# Substitutions in a minibinder against a bacterial GIY-YIG domain-containing protein

Target sequence: MKDYYVYILLCNDGSYYTGMTSNMDARLWQHNNAYFPECYTASRLPLKLVYQTTFSDKYQAFDFEHRIKGWSRKKKQALISVDWNALSKVNN

Starting binder: MAERLVRQLQNLDPETIPYDAFIAFARFVRRVIRELRREGRRADARRLARLLRRVIRAAIDYYSGSPSSRGRVRRLQRLLAAVERLL

Predicted complex (target, then binder):
């Protein structure tokens, strides 16, 4: 089964970039190397991965990406904060 | 320039690159194709156009079937038609 990742990067100018990919490692490499210099993130390095979630269903991933791409900065920040809080609750 | 774009198009996977990044790259390649035609470099222009057509078709297939991607598919179809006019 293939996984589909929806992610948010924090750009150097403070903006957020929302993307979707089935190959997170390859896509992060492309971002970090400005492989496509015409793209939004290429002029906003360095980038920080601040949110990631995984779907097994391509169409659910498309729906989620489309939805959060339209969200305000405040809504994106809330999403990022929820994931951060969930991670901080993990006991070793 | 043309060699770099050929390699990028040959390795381009619609499932790796997000829609907005794909569109930006594809539009840039189309501008390069038009410049090559103006310079009389028809073989280079045709090679890029065929490769660009192939990846746009693959992107259409990838996004098809989702209601949330209907607008994306229509935009890709328009881009495909524009590229086919350059062949």
């Amino acid at each position: 089964m293939k996984d589909y990742y929806v992610y948010i990067l924090l750009c150097n100018d403070g903006s957020y970039y929302t993307g979707m990919t089935s190959n997170m490692d390859a896509r992060l490499w492309q971002h970090n190397n400005a492989y496509f210099p015409e793209c939004y993130t290429a002029s906003r390095l360095p980038l920080k991965l601040v949110y990631q979630t995984t779907f097994s269903d391509k169409y659910q991933a498309f729906d989620f990406e489309h939805r959060i791409k339209g969200w305000s900065r405040k809504k994106k920040q809330a999403l990022i904060s929820v994931d951060w809080n969930a991670l901080s609750k993990v006991n070793n | 320039m043309a060699e770099r774009l050929v390699r990028q198009l040959q390795n381009l996977d619609p499932e790796t690159i997000p829609y907005d990044a794909f569109i930006a790259f594809a539009r840039f390649v189309r501008r390069v194709i038009r410049e090559l035609r103006r310079e009389g470099r028809r073989a280079d222009a045709r090679r890029l156009a065929r490769l660009l057509r192939r990846v746009i078709r693959a992107a259409i297939d990838y996004y098809s079937g989702s209601p949330s991607s209907r607008g994306r598919v229509r935009r890709l179809q328009r881009l495909l038609a524009a590229v086919e006019r350059l062949l």

All structures and outcomes here are computed predictions, untested by experiment.

## Glutamate in place of Ala24

What does glutamate in place of Ala24 do in the binder's second helix?

Result: It is predicted to strengthen binding and becomes the current lead. Alanine only grazes target Glu38 and Cys39, whereas glutamate rests against Cys39 and hydrogen-bonds to the Tyr40 backbone. That reach probably outweighs the packing lost at binder Ala21 and Ser68.

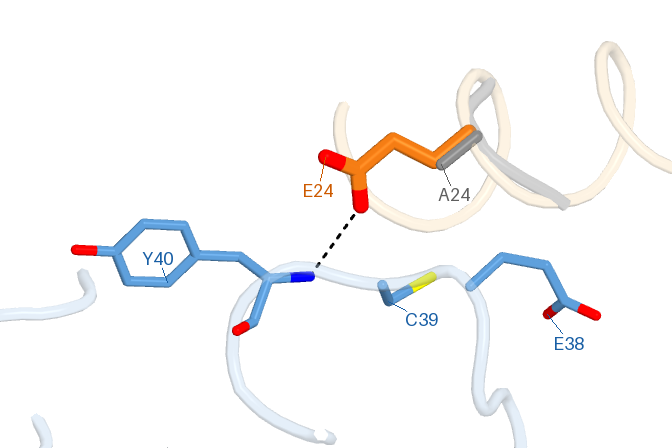
Glutamate (orange) in place of Ala24 (gray), with target Glu38, Cys39 and Tyr40 (blue). Dashes in these pictures mark polar contacts in a single prediction; the text counts only contacts that most of the models share.

## Glutamine in place of Asp20

How does the same helix take glutamine in place of Asp20?

Result: Predicted binding weakens sharply. The salt bridge to target Lys69 disappears, and binder Glu24 stops packing on target Cys39. The bridge need not be the cause, since the longer side chain may simply fit poorly.

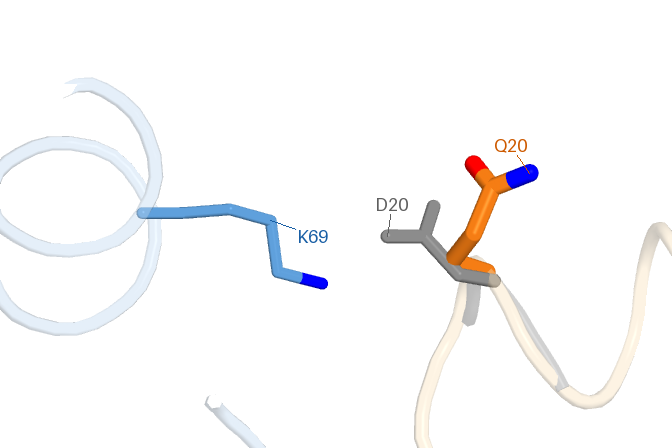
Glutamine in place of Asp20, with target Lys69.

## Lysine in place of Glu15, methionine in place of Tyr63

What follows from lysine in place of loop residue Glu15 and methionine in place of Tyr63 in helix three?

Result: The pair is predicted to weaken binding greatly, with no reliable pose. In the current lead, Glu15 pairs with target Lys2, which might repel a lysine, and Tyr63 lies against target Phe62. Either substitution could be responsible.

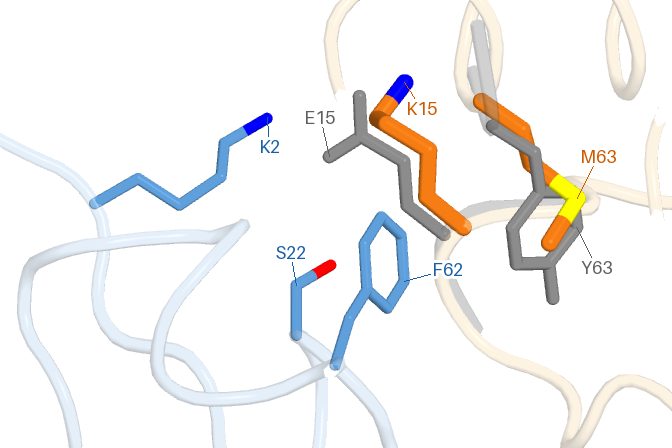
Both substitutions, overlaid on the earlier pose, with target Lys2, Ser22 and Phe62.

## Alanine in place of Gln8, lysine in place of Phe25

How does the binder fare with alanine in place of Gln8, in helix one, and lysine in place of Phe25, in helix two?

Result: Predicted binding falls steeply, and the pose is uncertain. Gln8 normally packs against target Tyr35 and hydrogen-bonds to its backbone, while Phe25 meets target Phe36. Both replacements plausibly suit this aromatic patch less well.

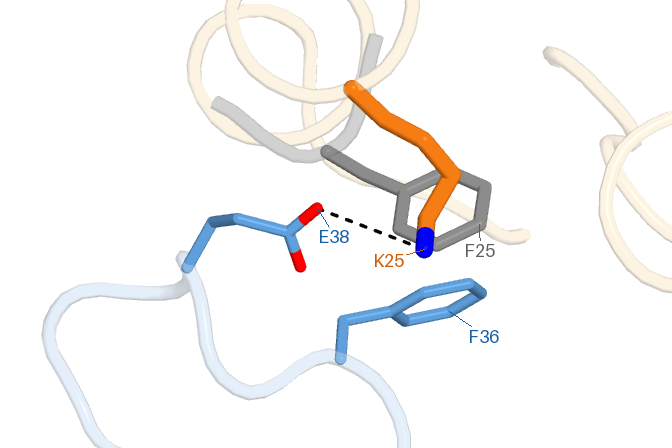
Lysine in place of Phe25, with target Phe36 and Glu38.

## Methionine in place of Gly65

What does methionine in place of Gly65 bring to the loop after helix three?

Result: It is predicted to weaken binding considerably. Glycine hardly reaches target Tyr59, while methionine packs there and adds a backbone hydrogen bond. These contacts do not explain the loss; perhaps the loop needs glycine's flexibility.

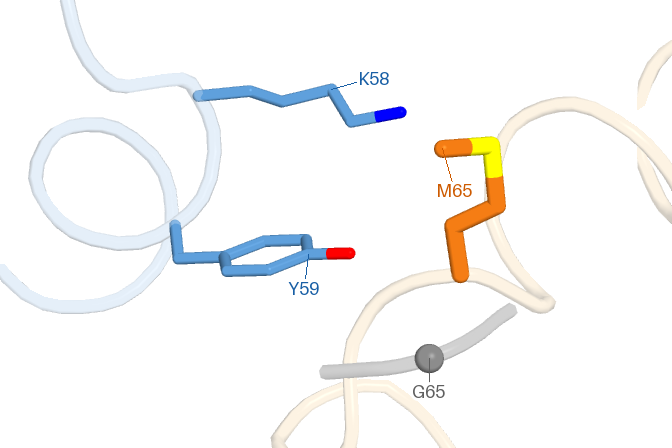
Methionine in place of Gly65, with target Lys58 and Tyr59.

## Valine in place of Thr16

Does valine in place of loop residue Thr16 matter?

Result: Predicted binding barely moves, and the current lead stays. Similar in shape, valine keeps the backbone hydrogen bond to target Thr21 and the packing on Arg27. Losing contact with target Ala26, and some of binder Glu15's hydrogen bonding, seems to cost little.

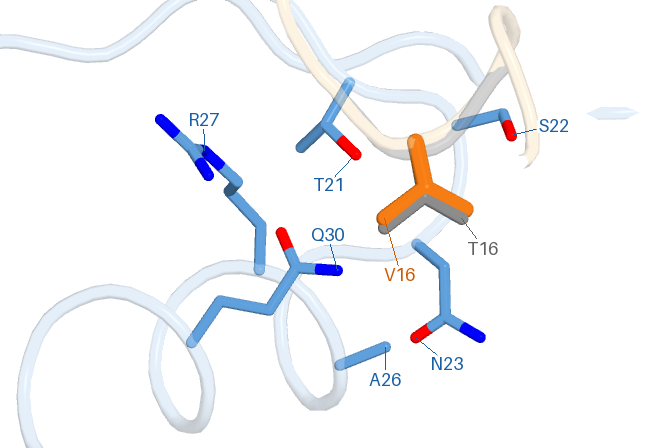
Valine in place of Thr16, with target residues including Thr21, Ala26 and Arg27.

## Glutamate in place of Gln8

What happens with glutamate in place of Gln8?

Result: Binding is predicted to weaken drastically, and no dependable pose emerges. Glutamine's amide can donate a hydrogen bond to the backbone of target Tyr35. Glutamate has the same shape but ordinarily cannot donate, a likely reason for the loss.

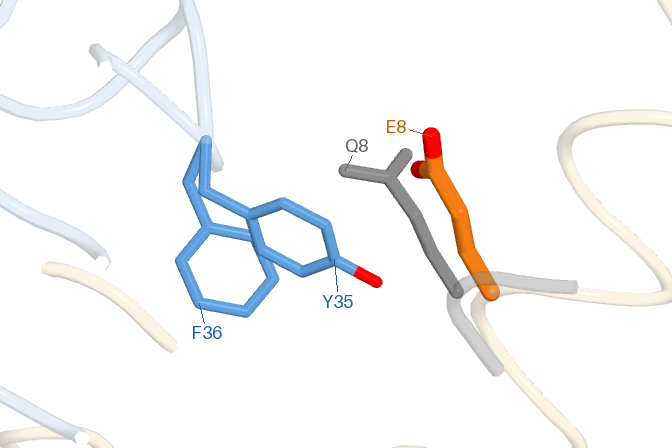
Glutamate in place of Gln8, with target Tyr35 and Phe36.

## Glutamate in place of Gln8, aspartate in place of Phe25

And glutamate in place of Gln8 together with aspartate in place of Phe25?

Result: This candidate is also predicted to weaken binding greatly. The hydrogen bond to target Tyr35 and Phe25's packing on target Phe36 give way to glancing contacts. Glutamate alone causes a large loss, so aspartate's share is unknown.

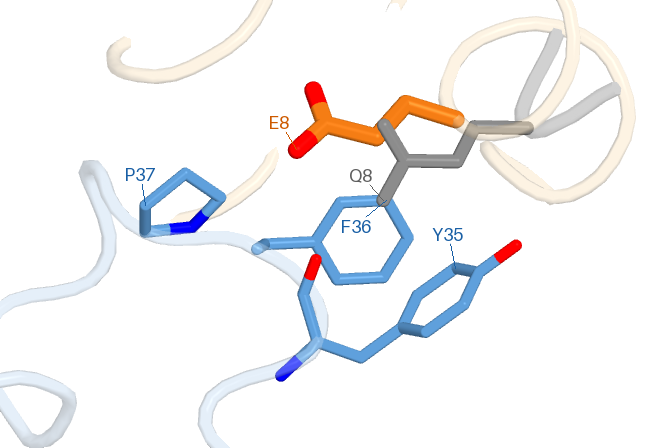
Glutamate in place of Gln8, with target Tyr35, Phe36 and Pro37.

## Alanine in place of Leu12, glutamine in place of Glu24

What comes of alanine in place of loop residue Leu12 and glutamine in place of Glu24?

Result: Predicted binding drops far below the current lead's. Glutamine preserves the contacts with target Cys39 and Tyr40, but alanine loses leucine's hold on target Phe36. Lost hydrophobic packing is the likelier cause, though neither substitution is isolated.

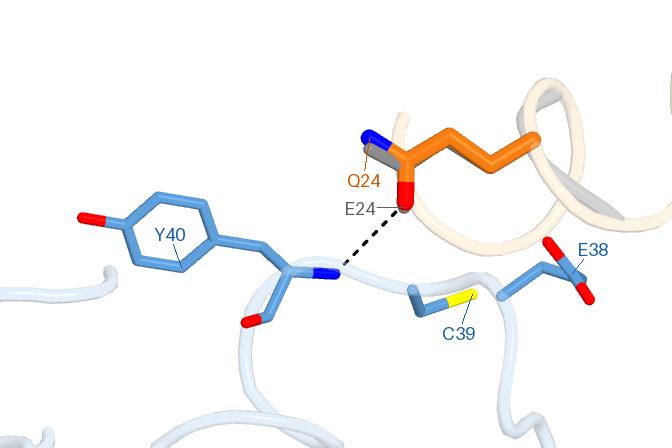
Glutamine in place of Glu24, with target Glu38, Cys39 and Tyr40.

## Methionine in place of Pro18, phenylalanine in place of Glu24

What about methionine in place of loop residue Pro18, with phenylalanine in place of Glu24?

Result: Together they are predicted to weaken binding markedly. Methionine trades target Gly19 for Tyr17, His31 and Cys39, keeping Arg27. Phenylalanine meets target Glu38 but cannot keep the hydrogen bond to Tyr40. Binder Gln8 also releases target Tyr35, so the added bulk may shift the fit.

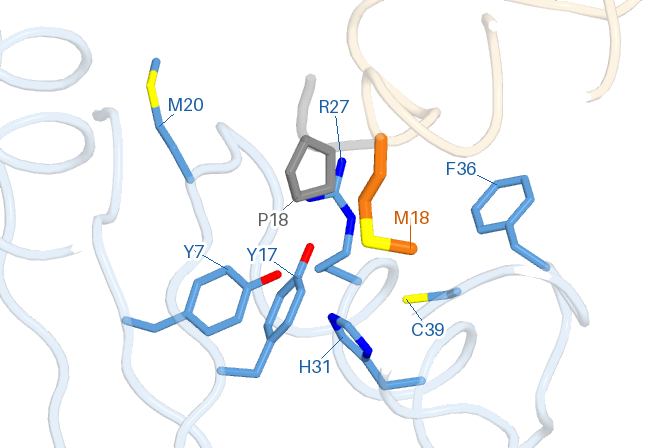
Methionine in place of Pro18, with target residues including Tyr17, Arg27, His31 and Cys39.

## Aspartate in place of Pro18, phenylalanine in place of Tyr62

What do aspartate in place of Pro18 and phenylalanine in place of Tyr62, in helix three, do together?

Result: They are predicted to strengthen binding greatly, and this candidate becomes the current lead, retaining Glu24. Where proline only packs, aspartate forms a salt bridge with target Arg27 and hydrogen-bonds to Tyr7 and Tyr17. Phenylalanine, lacking tyrosine's hydroxyl, keeps its contacts with target Lys58 and Phe62 and adds Tyr4 and Met20. Both plausibly help, but their contributions cannot be separated.

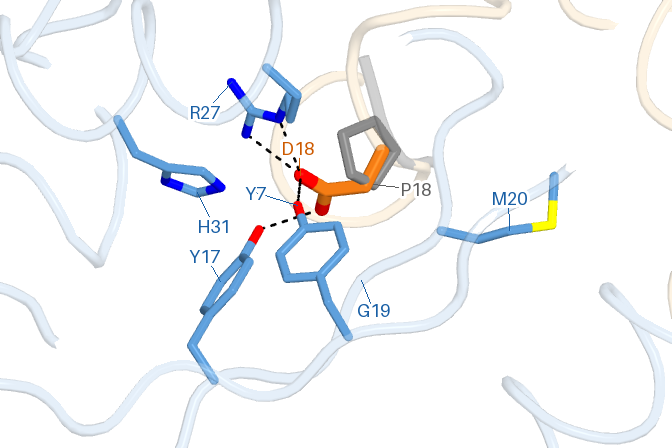
Aspartate in place of Pro18, with target residues including Tyr7, Tyr17 and Arg27.

## Valine in place of Thr16

How does valine in place of Thr16 fare in this new setting?

Result: Predicted binding is essentially unchanged, so threonine stays. Valine keeps the contacts with target Thr21, Ala26 and Arg27, suggesting that threonine's hydroxyl contributes little.

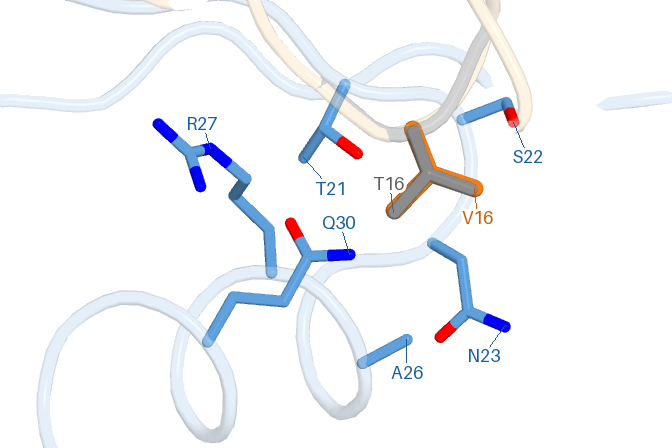
Valine in place of Thr16, with target residues including Thr21, Ala26 and Arg27.

## Leucine in place of Arg4, lysine in place of Ala21

What follows from leucine in place of Arg4, in helix one, and lysine in place of Ala21, in helix two?

Result: A large loss of binding is predicted. Leucine gives up arginine's contact with target Pro37 and salt bridge to Glu38. Lysine leaves target Cys39 for Phe36 and the Pro37 and Glu38 backbone, while binder Asp18 loses target Tyr7 and Gly19. Either substitution may be disruptive.

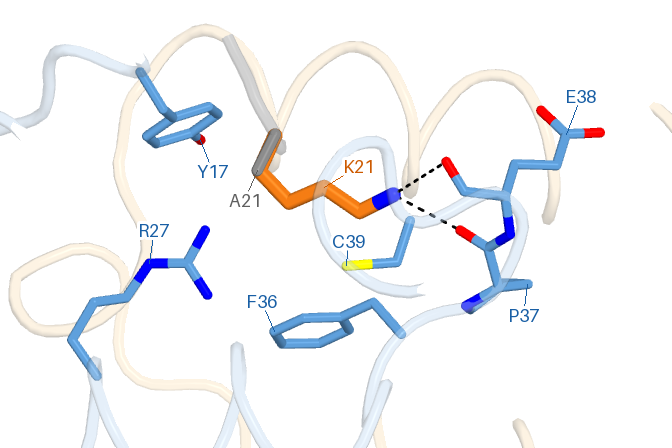
Lysine in place of Ala21, with target residues including Phe36, Pro37, Glu38 and Cys39.

## Proline in place of Ala21

What does proline in place of Ala21 do?

Result: It is predicted to weaken binding substantially. Proline still touches target Cys39, but binder Glu24 loses target Cys39 and Tyr40, and binder Phe62 loses target Met20. The rigid ring may distort the helix.

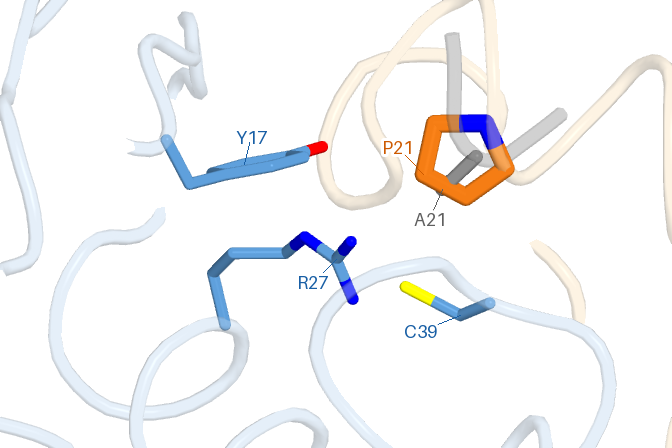
Proline in place of Ala21, with target Tyr17, Arg27 and Cys39.

## Asparagine in place of Asp20

How does asparagine in place of Asp20 compare?

Result: Predicted binding holds steady, and aspartate stays. Asparagine only brushes target Tyr17 and Lys69, losing the salt bridge just as glutamine does. Length therefore seems more important here than charge.

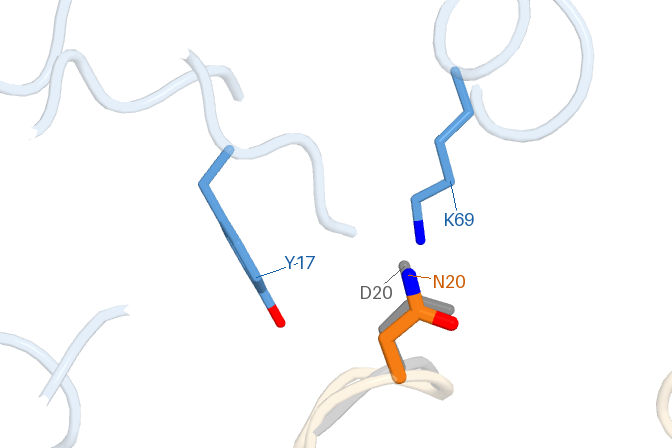
Asparagine in place of Asp20, with target Tyr17 and Lys69.

## Glutamate in place of Arg72

What does glutamate in place of Arg72 do in helix four?

Result: The reversal leaves predicted binding about level and is not kept. Arginine pairs with target Glu65 but sits near the positive Lys69, whereas glutamate merely skims His66. The lost attraction and repulsion may cancel.

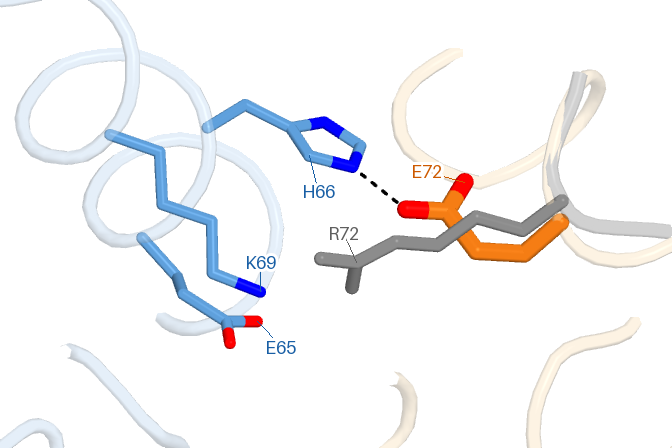
Glutamate in place of Arg72, with target Glu65, His66 and Lys69.

## Proline in place of Glu15

What happens with proline in place of Glu15?

Result: No appreciable change in binding is predicted, and glutamate remains. Proline loses the bonds to target Lys2 and Thr21 but keeps backbone hydrogen bonding with Ser22, suggesting that the salt bridge is dispensable.

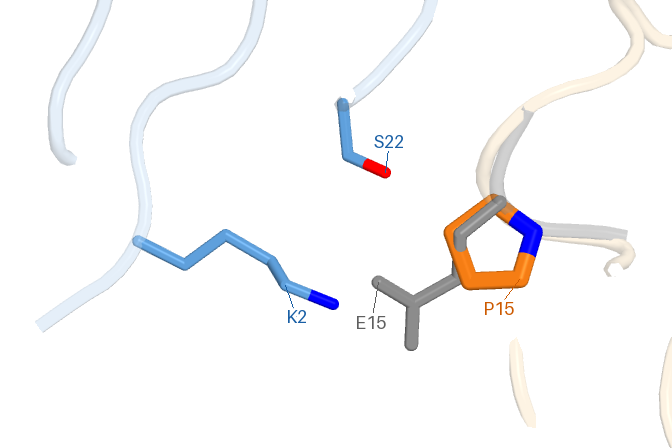
Proline in place of Glu15, with target Lys2 and Ser22.

## What the predictions favor

The best design carries Asp18, Glu24 and Phe62. It is predicted to bind far more strongly than the starting binder, with a confidently modelled interface.

Final binder: MAERLVRQLQNLDPETIDYDAFIEFARFVRRVIRELRREGRRADARRLARLLRRVIRAAIDFYSGSPSSRGRVRRLQRLLAAVERLL

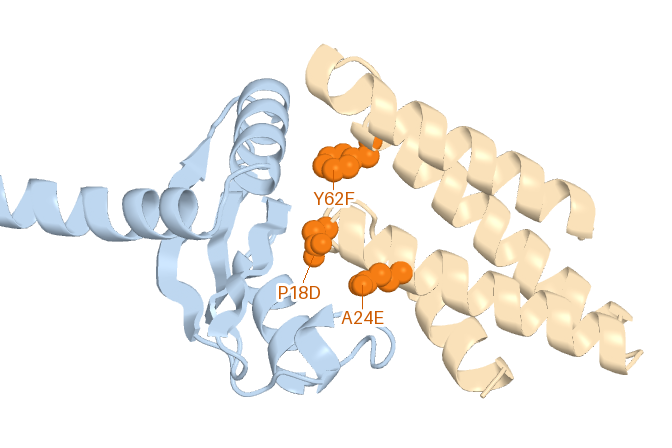
The final complex, with the target pale blue, the binder pale orange and the changed side chains as orange spheres.

The predictions favor a hydrogen-bond donor at binder position 8 for target Tyr35, and a long polar side chain at 24 for the Tyr40 backbone. As a pair, they favor aspartate at 18, facing target Arg27, Tyr7 and Tyr17, and phenylalanine at 62, against target Tyr4, Met20 and Phe62. Hydrophobic side chains at 12 and 25 seem worth keeping against target Phe36, although neither is changed alone.

On the binder, the predictions also favor a short side chain at 20, alanine at 21 and glycine at 65, while 15, 16 and 72 allow some latitude. They argue against glutamate at 8, glutamine at 20, proline at 21 and methionine at 65, even where a substitution adds contacts.